# Side-chain changes in a nanobody against an archaeal zinc ribbon protein

The target was a putative zinc ribbon domain-containing protein from Archaea.

Target sequence: MEGNPCESCNRPMHSEKNHGGGFAGNPYCDFCTDGDGNLNSFEEIRKGMVDFAVSRDDIGTREAQEVANQHLRKMPAWRHLYEAE

Starting nanobody, numbered sequentially along the chain: QVQLAESGGGLVQPGGSLRLSCSASGGIDIFLLVGWYRQAPGKQRELVASIKLRNPVTTNYADSVKGRFTISRDNVEKRVYLEMNNLKPEDTAVYYCNAEHYNYEYWGQGTQVTVSS

Modelled complex:
Amino acid sequence: MEGNPCESCNRPMHSEKNHGGGFAGNPYCDFCTDGDGNLNSFEEIRKGMVDFAVSRDDIGTREAQEVANQHLRKMPAWRHLYEAE
Amino acid sequence: QVQLAESGGGLVQPGGSLRLSCSASGGIDIFLLVGWYRQAPGKQRELVASIKLRNPVTTNYADSVKGRFTISRDNVEKRVYLEMNNLKPEDTAVYYCNAEHYNYEYWGQGTQVTVSS
Repeated sequence: MEGNPCESCNRPMHSEKNHGGGFAGNPYCDFCTDGDGNLNSFEEIRKGMVDFAVSRDDIGTREAQEVANQHLRKMPAWRHLYEAE
Repeated sequence: QVQLAESGGGLVQPGGSLRLSCSASGGIDIFLLVGWYRQAPGKQRELVASIKLRNPVTTNYADSVKGRFTISRDNVEKRVYLEMNNLKPEDTAVYYCNAEHYNYEYWGQGTQVTVSS
């Protein structure tokens, strides 16, 4: 059983197809990668999380950005972007 | 909060058909993955079918339903459907809609499907 969380978004990956490109060695999930398994841009992934939080929680964009940032600053793929500031 | 709603369950004879529908309060298309699970009394909940809604759009089916069930989406009505054909008594279960967006996961309350003479 492979339940390791995606290093980009923390989604649990339980099967080979949950991994980017369908490769079980990929630390990123298929939501966070393109069809070849390459990690999408930070801005693209953050935008997806922000838009979802706005729709889900009926909150403003500024608050949704804070929620997304709180999550993403913990992720191995993205924490370096927050440390540079 | 997002609320998922299932409809289309009911009682049907063996060999019959039903179409289940799943909707969400913000539109089902806000999710990346939508799936149908089922749970019969005394059994574990199991995946029946799933559809990834983009990047790319793909479907997945449990072996027990391949060729009989079809999962699909309607971009206009913002719904995901499970078309169930050639129903068998072993398909009797509560069917649940599940939706995922990155690390977020939501479940509906379930709709009963009963296949019986």

All structures and binding outcomes here came from a predictive model, and none was measured.

## 1. Mutant H101L

H101L, in the binder's CDR3 loop, was disfavored by the calculation relative to the starting design. His101 had hydrogen-bonded to the backbone of target Gly48 and rested against target Phe52. Leucine's side chain cannot form that bond, which may be why the model could no longer place the binder reliably. The starting design remained the running best.

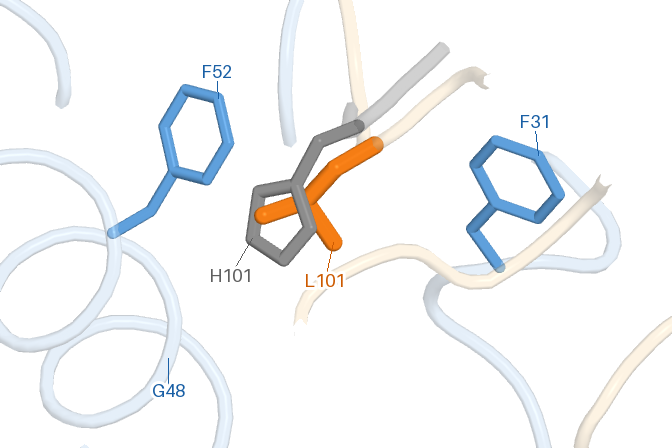
H101L near target Phe31, Gly48 and Phe52, with the old side chain gray, the new one orange and target residues blue. Throughout, dashed lines are the polar contacts of just the one model drawn; the discussion ignores those that don't recur across predictions.

## 2. Mutant Y102N

Predicted affinity was lower with Y102N, also in CDR3. Binder Tyr102 had lain across a largely nonpolar patch formed by target Cys9, Phe31, Cys32, Gly48 and Met49. The mutant had no dependable binding pose, plausibly because a small, polar asparagine cannot cover the surface that an aromatic ring does.

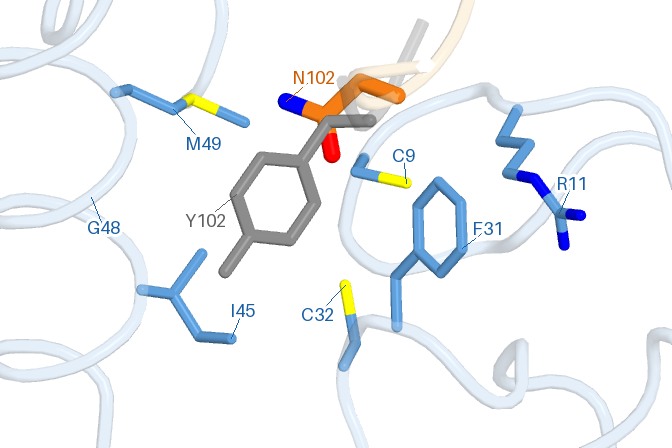
Y102N with target Cys9, Phe31, Cys32 and Met49.

## 3. Mutant E100F

The CDR3 change E100F was predicted to destabilize the complex. Binder Glu100 had formed a salt bridge with target Arg11 while touching target Phe31. Phenylalanine offered a ring but no negative charge to pair with the arginine, a likely reason the binder's placement became uncertain.

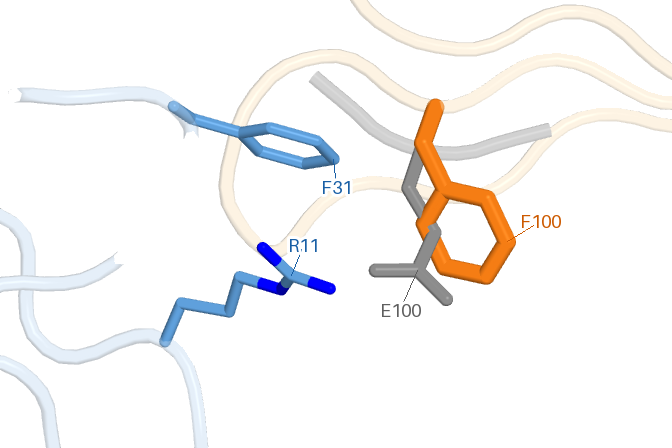
E100F beside target Arg11 and Phe31.

## 4. Mutant H101L/Y102F

Computed binding went down for H101L/Y102F, and no trustworthy pose emerged. The pair removed the histidine that bonded to target Gly48 and the hydroxyl of binder Tyr102, while keeping a ring at 102. Since H101L was already unfavorable alone, this mutant could not show whether the hydroxyl mattered.

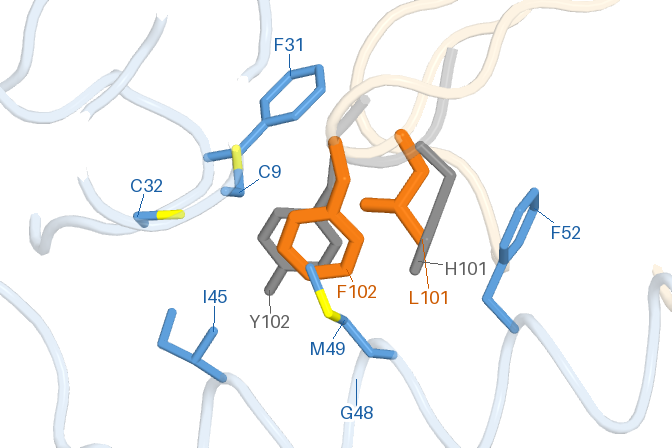
H101L/Y102F with target Phe31, Gly48, Met49 and Phe52.

## 5. Mutant L33V

L33V, in CDR1, was predicted to be harmful. Binder Leu33 had leaned on target Phe31, and with valine the model was unsure where the binder sat. Valine is also hydrophobic, but it is shorter and branches next to the backbone, so it may have reached the ring less well.

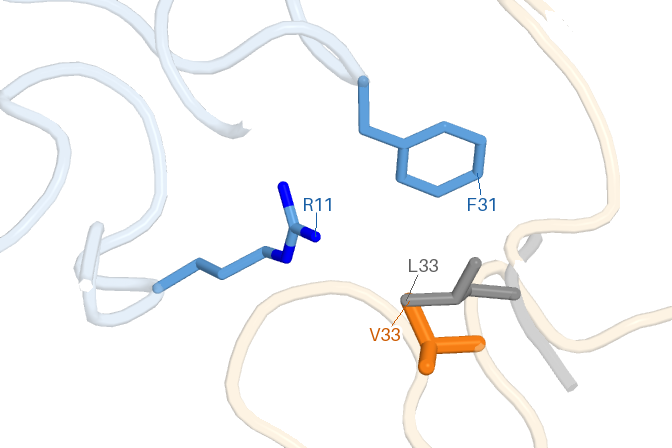
L33V near target Arg11 and Phe31.

## 6. Mutant L33I/Y102L

The calculation disfavored L33I/Y102L. Both original binder residues had touched target Phe31, with Tyr102 also covering the patch around target Met49. The replacements were hydrophobic but differently shaped, and the resulting pose was too uncertain to interpret. Neither change could be blamed individually.

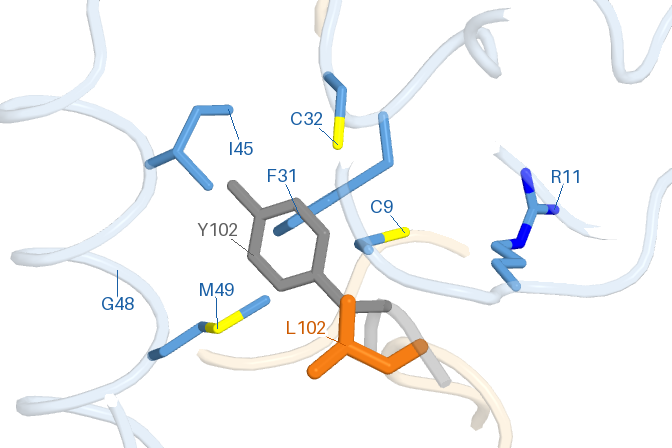
The Y102L change of L33I/Y102L, with target Cys9, Phe31, Cys32 and Met49.

## 7. Mutant E100P

With E100P, predicted affinity was lower. Proline removed the charge that had paired with target Arg11 and could also have constrained the CDR3 backbone. As with phenylalanine, the binder found no reliable position, suggesting that the lost salt bridge was the shared problem.

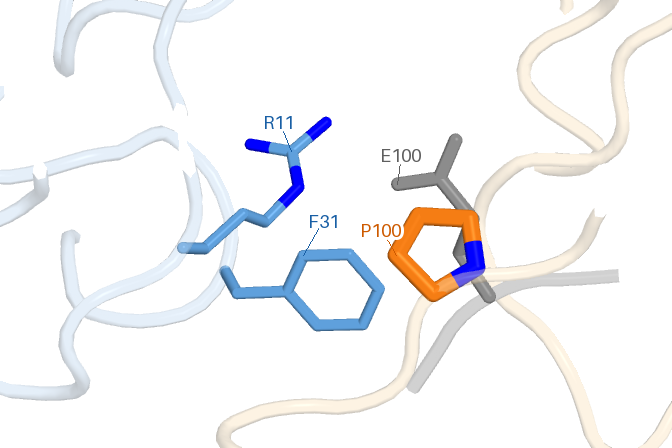
E100P beside target Arg11 and Phe31.

## 8. Mutant Y106H

Y106H, at the end of CDR3, was strongly favored by the calculation and became the running best. Binder Tyr106 had rested on target Phe52 and Arg56, whereas histidine made no persistent contact with the target. The hydrogen bonds from binder His101 to target Gly48 and from binder Tyr104 to target Arg56 also disappeared. These losses did not explain the large gain, though they showed that the modelled complex could do without tyrosine at 106.

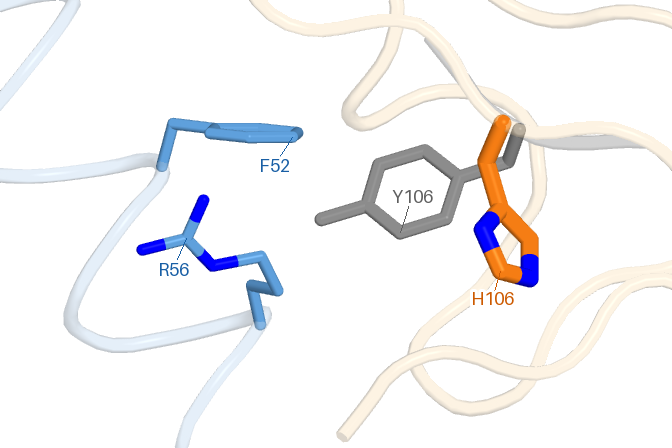
Y106H near target Phe52 and Arg56.

## 9. Mutant L33A/Y102W

Computed binding fell sharply when L33A/Y102W was added to the running best, which now carried His106. Binder Leu33 had touched target Phe31, and Tyr102 had covered target Cys9, Phe31, Cys32, Ile45 and Met49. Alanine may have left a gap, or tryptophan may have been too bulky. The mutant's unreliable pose could not separate these possibilities.

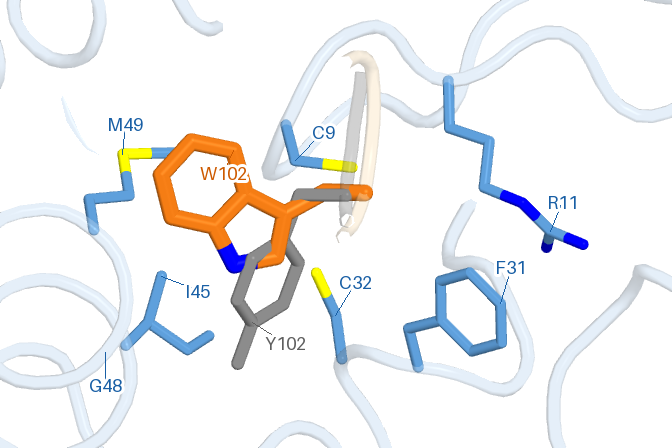
The Y102W change of L33A/Y102W, with target Cys9, Phe31, Ile45 and Met49.

## 10. Mutant Y102N

Y102N, this time alongside His106, was predicted to be very harmful. The ring that had covered target Phe31, Ile45 and Met49 again gave way to a short amide, and again the binder could not be placed with confidence. The gain from Y106H had apparently not eased the need for nonpolar bulk here.

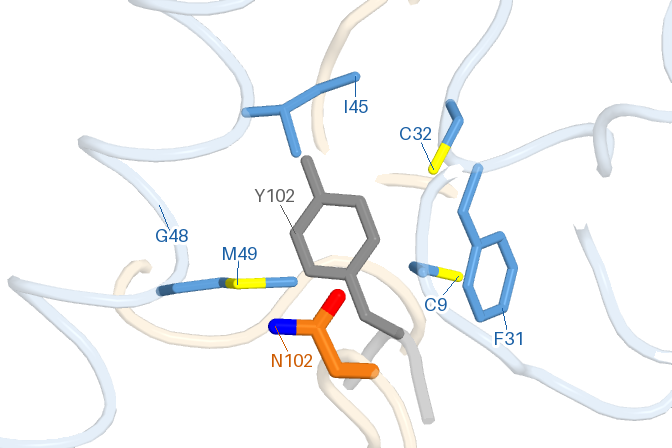
Y102N among target Cys9, Phe31, Ile45 and Met49.

## 11. Mutant H101R/Y102R

Predicted affinity was much lower for H101R/Y102R, which had no well-defined pose. Binder His101 had sat against target Phe52, and Tyr102 against the neighboring nonpolar patch. Burying flexible, positively charged side chains there would probably be costly, although the separate effect of each arginine was unknown.

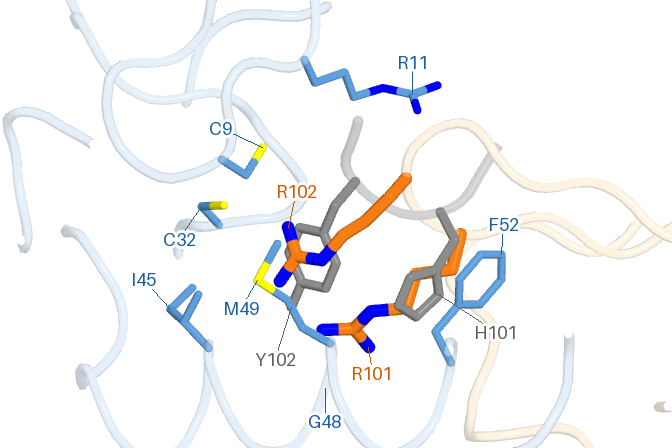
H101R/Y102R with target Cys9, Ile45, Met49 and Phe52.

## 12. Mutant L33E

L33E was predicted to stabilize the complex, and it joined Y106H in the running best. Binder Glu33 kept leucine's contact with target Phe31, and binder His101 regained its hydrogen bond to the backbone of target Gly48. Like leucine and unlike valine, glutamate has no branch beside the backbone, which may have preserved the packing. However, its charge lay close to the like charge of target Asp30, so the contacts explained the gain only in part.

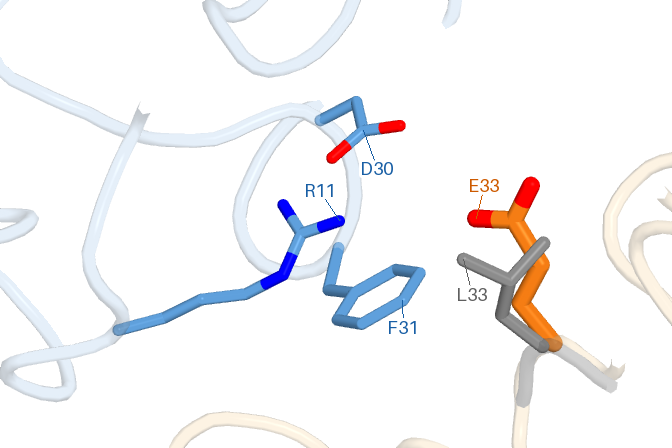
L33E near target Arg11, Asp30 and Phe31.

## 13. Mutant Y102S

The calculation heavily disfavored Y102S. Binder Tyr102 had spanned target Cys9, Phe31, Cys32, Ile45, Gly48 and Met49, and serine left the binder without a credible pose. Serine retains a hydroxyl but has little bulk, pointing to the ring's coverage as the important feature.

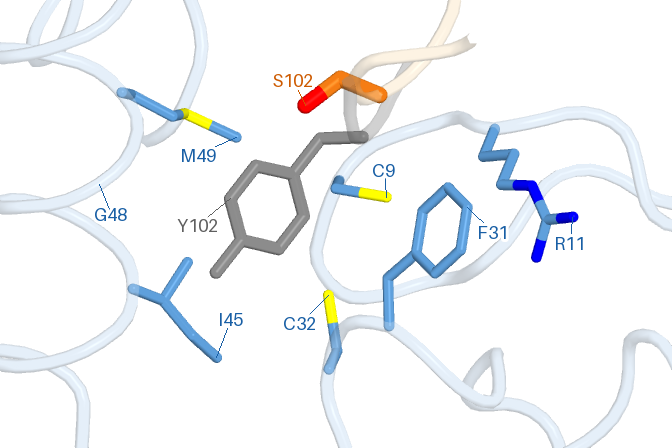
Y102S with target Cys9, Phe31, Ile45 and Met49.

## 14. Mutant N103S

N103S, in CDR3, was predicted to be harmless but offered no clear gain. Binder Asn103 had touched target Asn10 and Arg11. Serine kept the Asn10 contact and hydrogen-bonded to the backbone of target Cys9, while binder Glu33 gained a salt bridge with target Lys17. These new polar contacts brought no net advantage, and the running best kept asparagine.

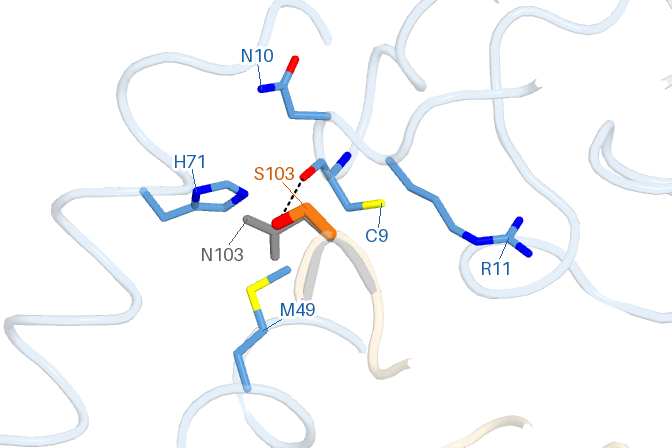
N103S beside target Cys9, Asn10 and Arg11.

## 15. Mutant F31Y

Computed binding stayed about level with F31Y in the binder's CDR1. Tyrosine lay against target Phe52 just as phenylalanine had. The shared ring seemed to do the work, with the added hydroxyl finding no partner, and the change was not carried forward.

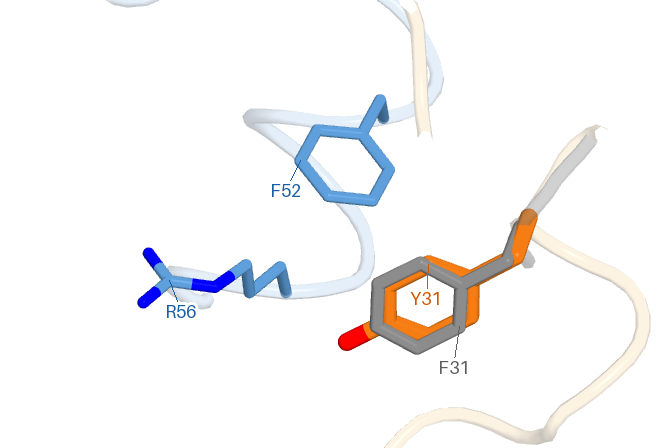
F31Y near target Phe52 and Arg56.

## 16. Mutant Y104R/H106E

Predicted affinity was higher for the CDR3 pair Y104R/H106E, which entered the running best alongside L33E. Binder Tyr104 had lain against target Phe52 and Arg56. Arginine kept the Phe52 contact and formed a salt bridge with target Asp57. Glu106 formed a salt bridge with target Arg56, where histidine had lacked a lasting partner.

Target Arg56 also gained hydrogen bonds from the binder's framework residue Ser25 and a contact with binder Phe31, while binder Asn103 lost touch with target Asn10. Matching these adjacent, opposite target charges plausibly drove the improvement, but neither change was tested alone.

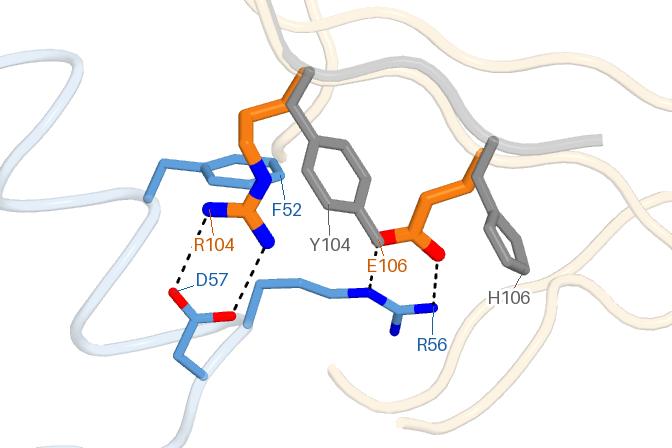
Y104R/H106E with target Phe52, Arg56 and Asp57.

## 17. Mutant Y102L

Y102L on its own was predicted to destabilize the complex. Leucine still touched target Cys9, Phe31 and Met49, but it lost tyrosine's contacts with target Cys32 and Ile45. Binder Asn103 picked up a contact with target Cys9, apparently without making up the difference. A smaller hydrophobic side chain seemed to fill only part of the patch, so tyrosine stayed.

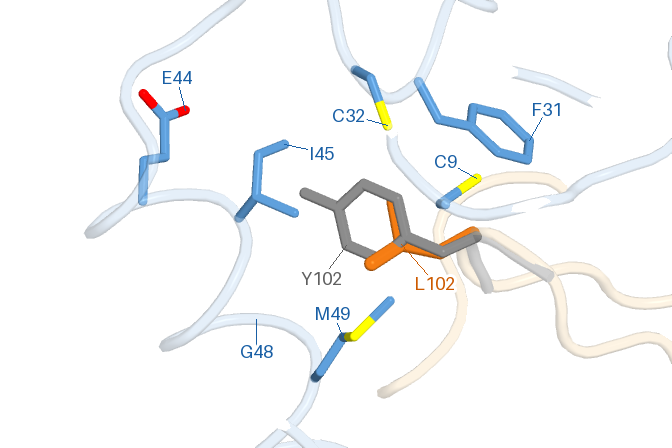
Y102L among target Cys9, Phe31, Cys32, Ile45 and Met49.

## 18. Mutant F31I

Computed binding dropped steeply with F31I. Binder Phe31 had nestled against target Phe52 and Arg56, but isoleucine only grazed them, and binder Ser25 lost a hydrogen bond to Arg56. Given that tyrosine had been tolerated earlier, this position appeared to need the reach and flat face of an aromatic ring.

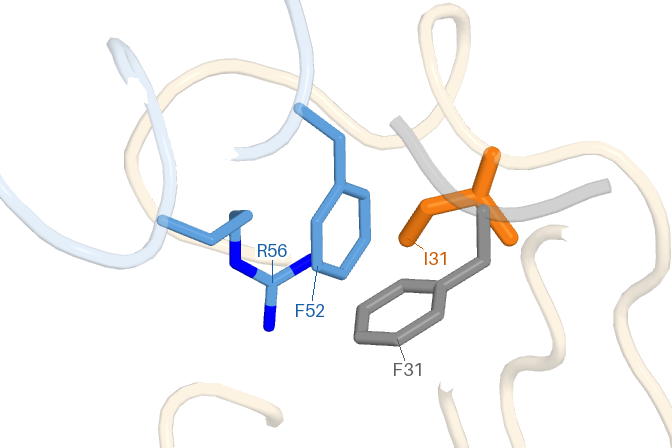
F31I beside target Phe52 and Arg56.

## The best design and what the target wanted

The overall best was mutant 16, which differed from the start by L33E/Y104R/Y106E. The calculation favored it by a wide margin over the starting design and modelled its interface with confidence.

Final sequence: QVQLAESGGGLVQPGGSLRLSCSASGGIDIFLEVGWYRQAPGKQRELVASIKLRNPVTTNYADSVKGRFTISRDNVEKRVYLEMNNLKPEDTAVYYCNAEHYNREEWGQGTQVTVSS

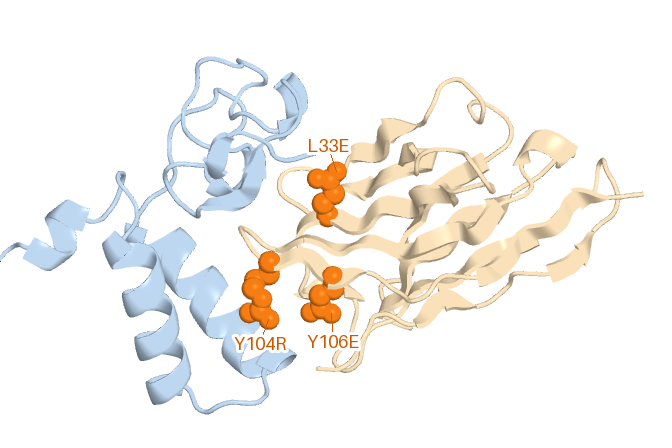
The whole final complex, with the target pale blue, the binder pale orange and side chains that differ from the start as orange spheres.

The predictions favored aromatic rings on the target's nonpolar surfaces. Binder Tyr102 covered target Cys9, Phe31, Cys32, Ile45 and Met49, and no mutant that replaced it was favored. Binder position 31 suited phenylalanine or tyrosine against the helix bearing target Phe52 and Arg56. Histidine was preferred to leucine at binder position 101, beside target Gly48 and Phe52.

Around that core, the predictions favored complementary charges: binder Glu100 with target Arg11 and, as a jointly tested pair, binder Arg104 and Glu106 with target Asp57 and Arg56. Binder Lys52 also paired with target Asp30, though it was never varied. At binder position 33, glutamate was favored over leucine against target Phe31 despite the nearby Asp30, while position 103 accepted asparagine or serine.

The changes to avoid, by these calculations, were smaller or strongly polar side chains at binder position 102, loss of the acid at 100, leucine at 101, valine at 33 and isoleucine in place of the ring at 31.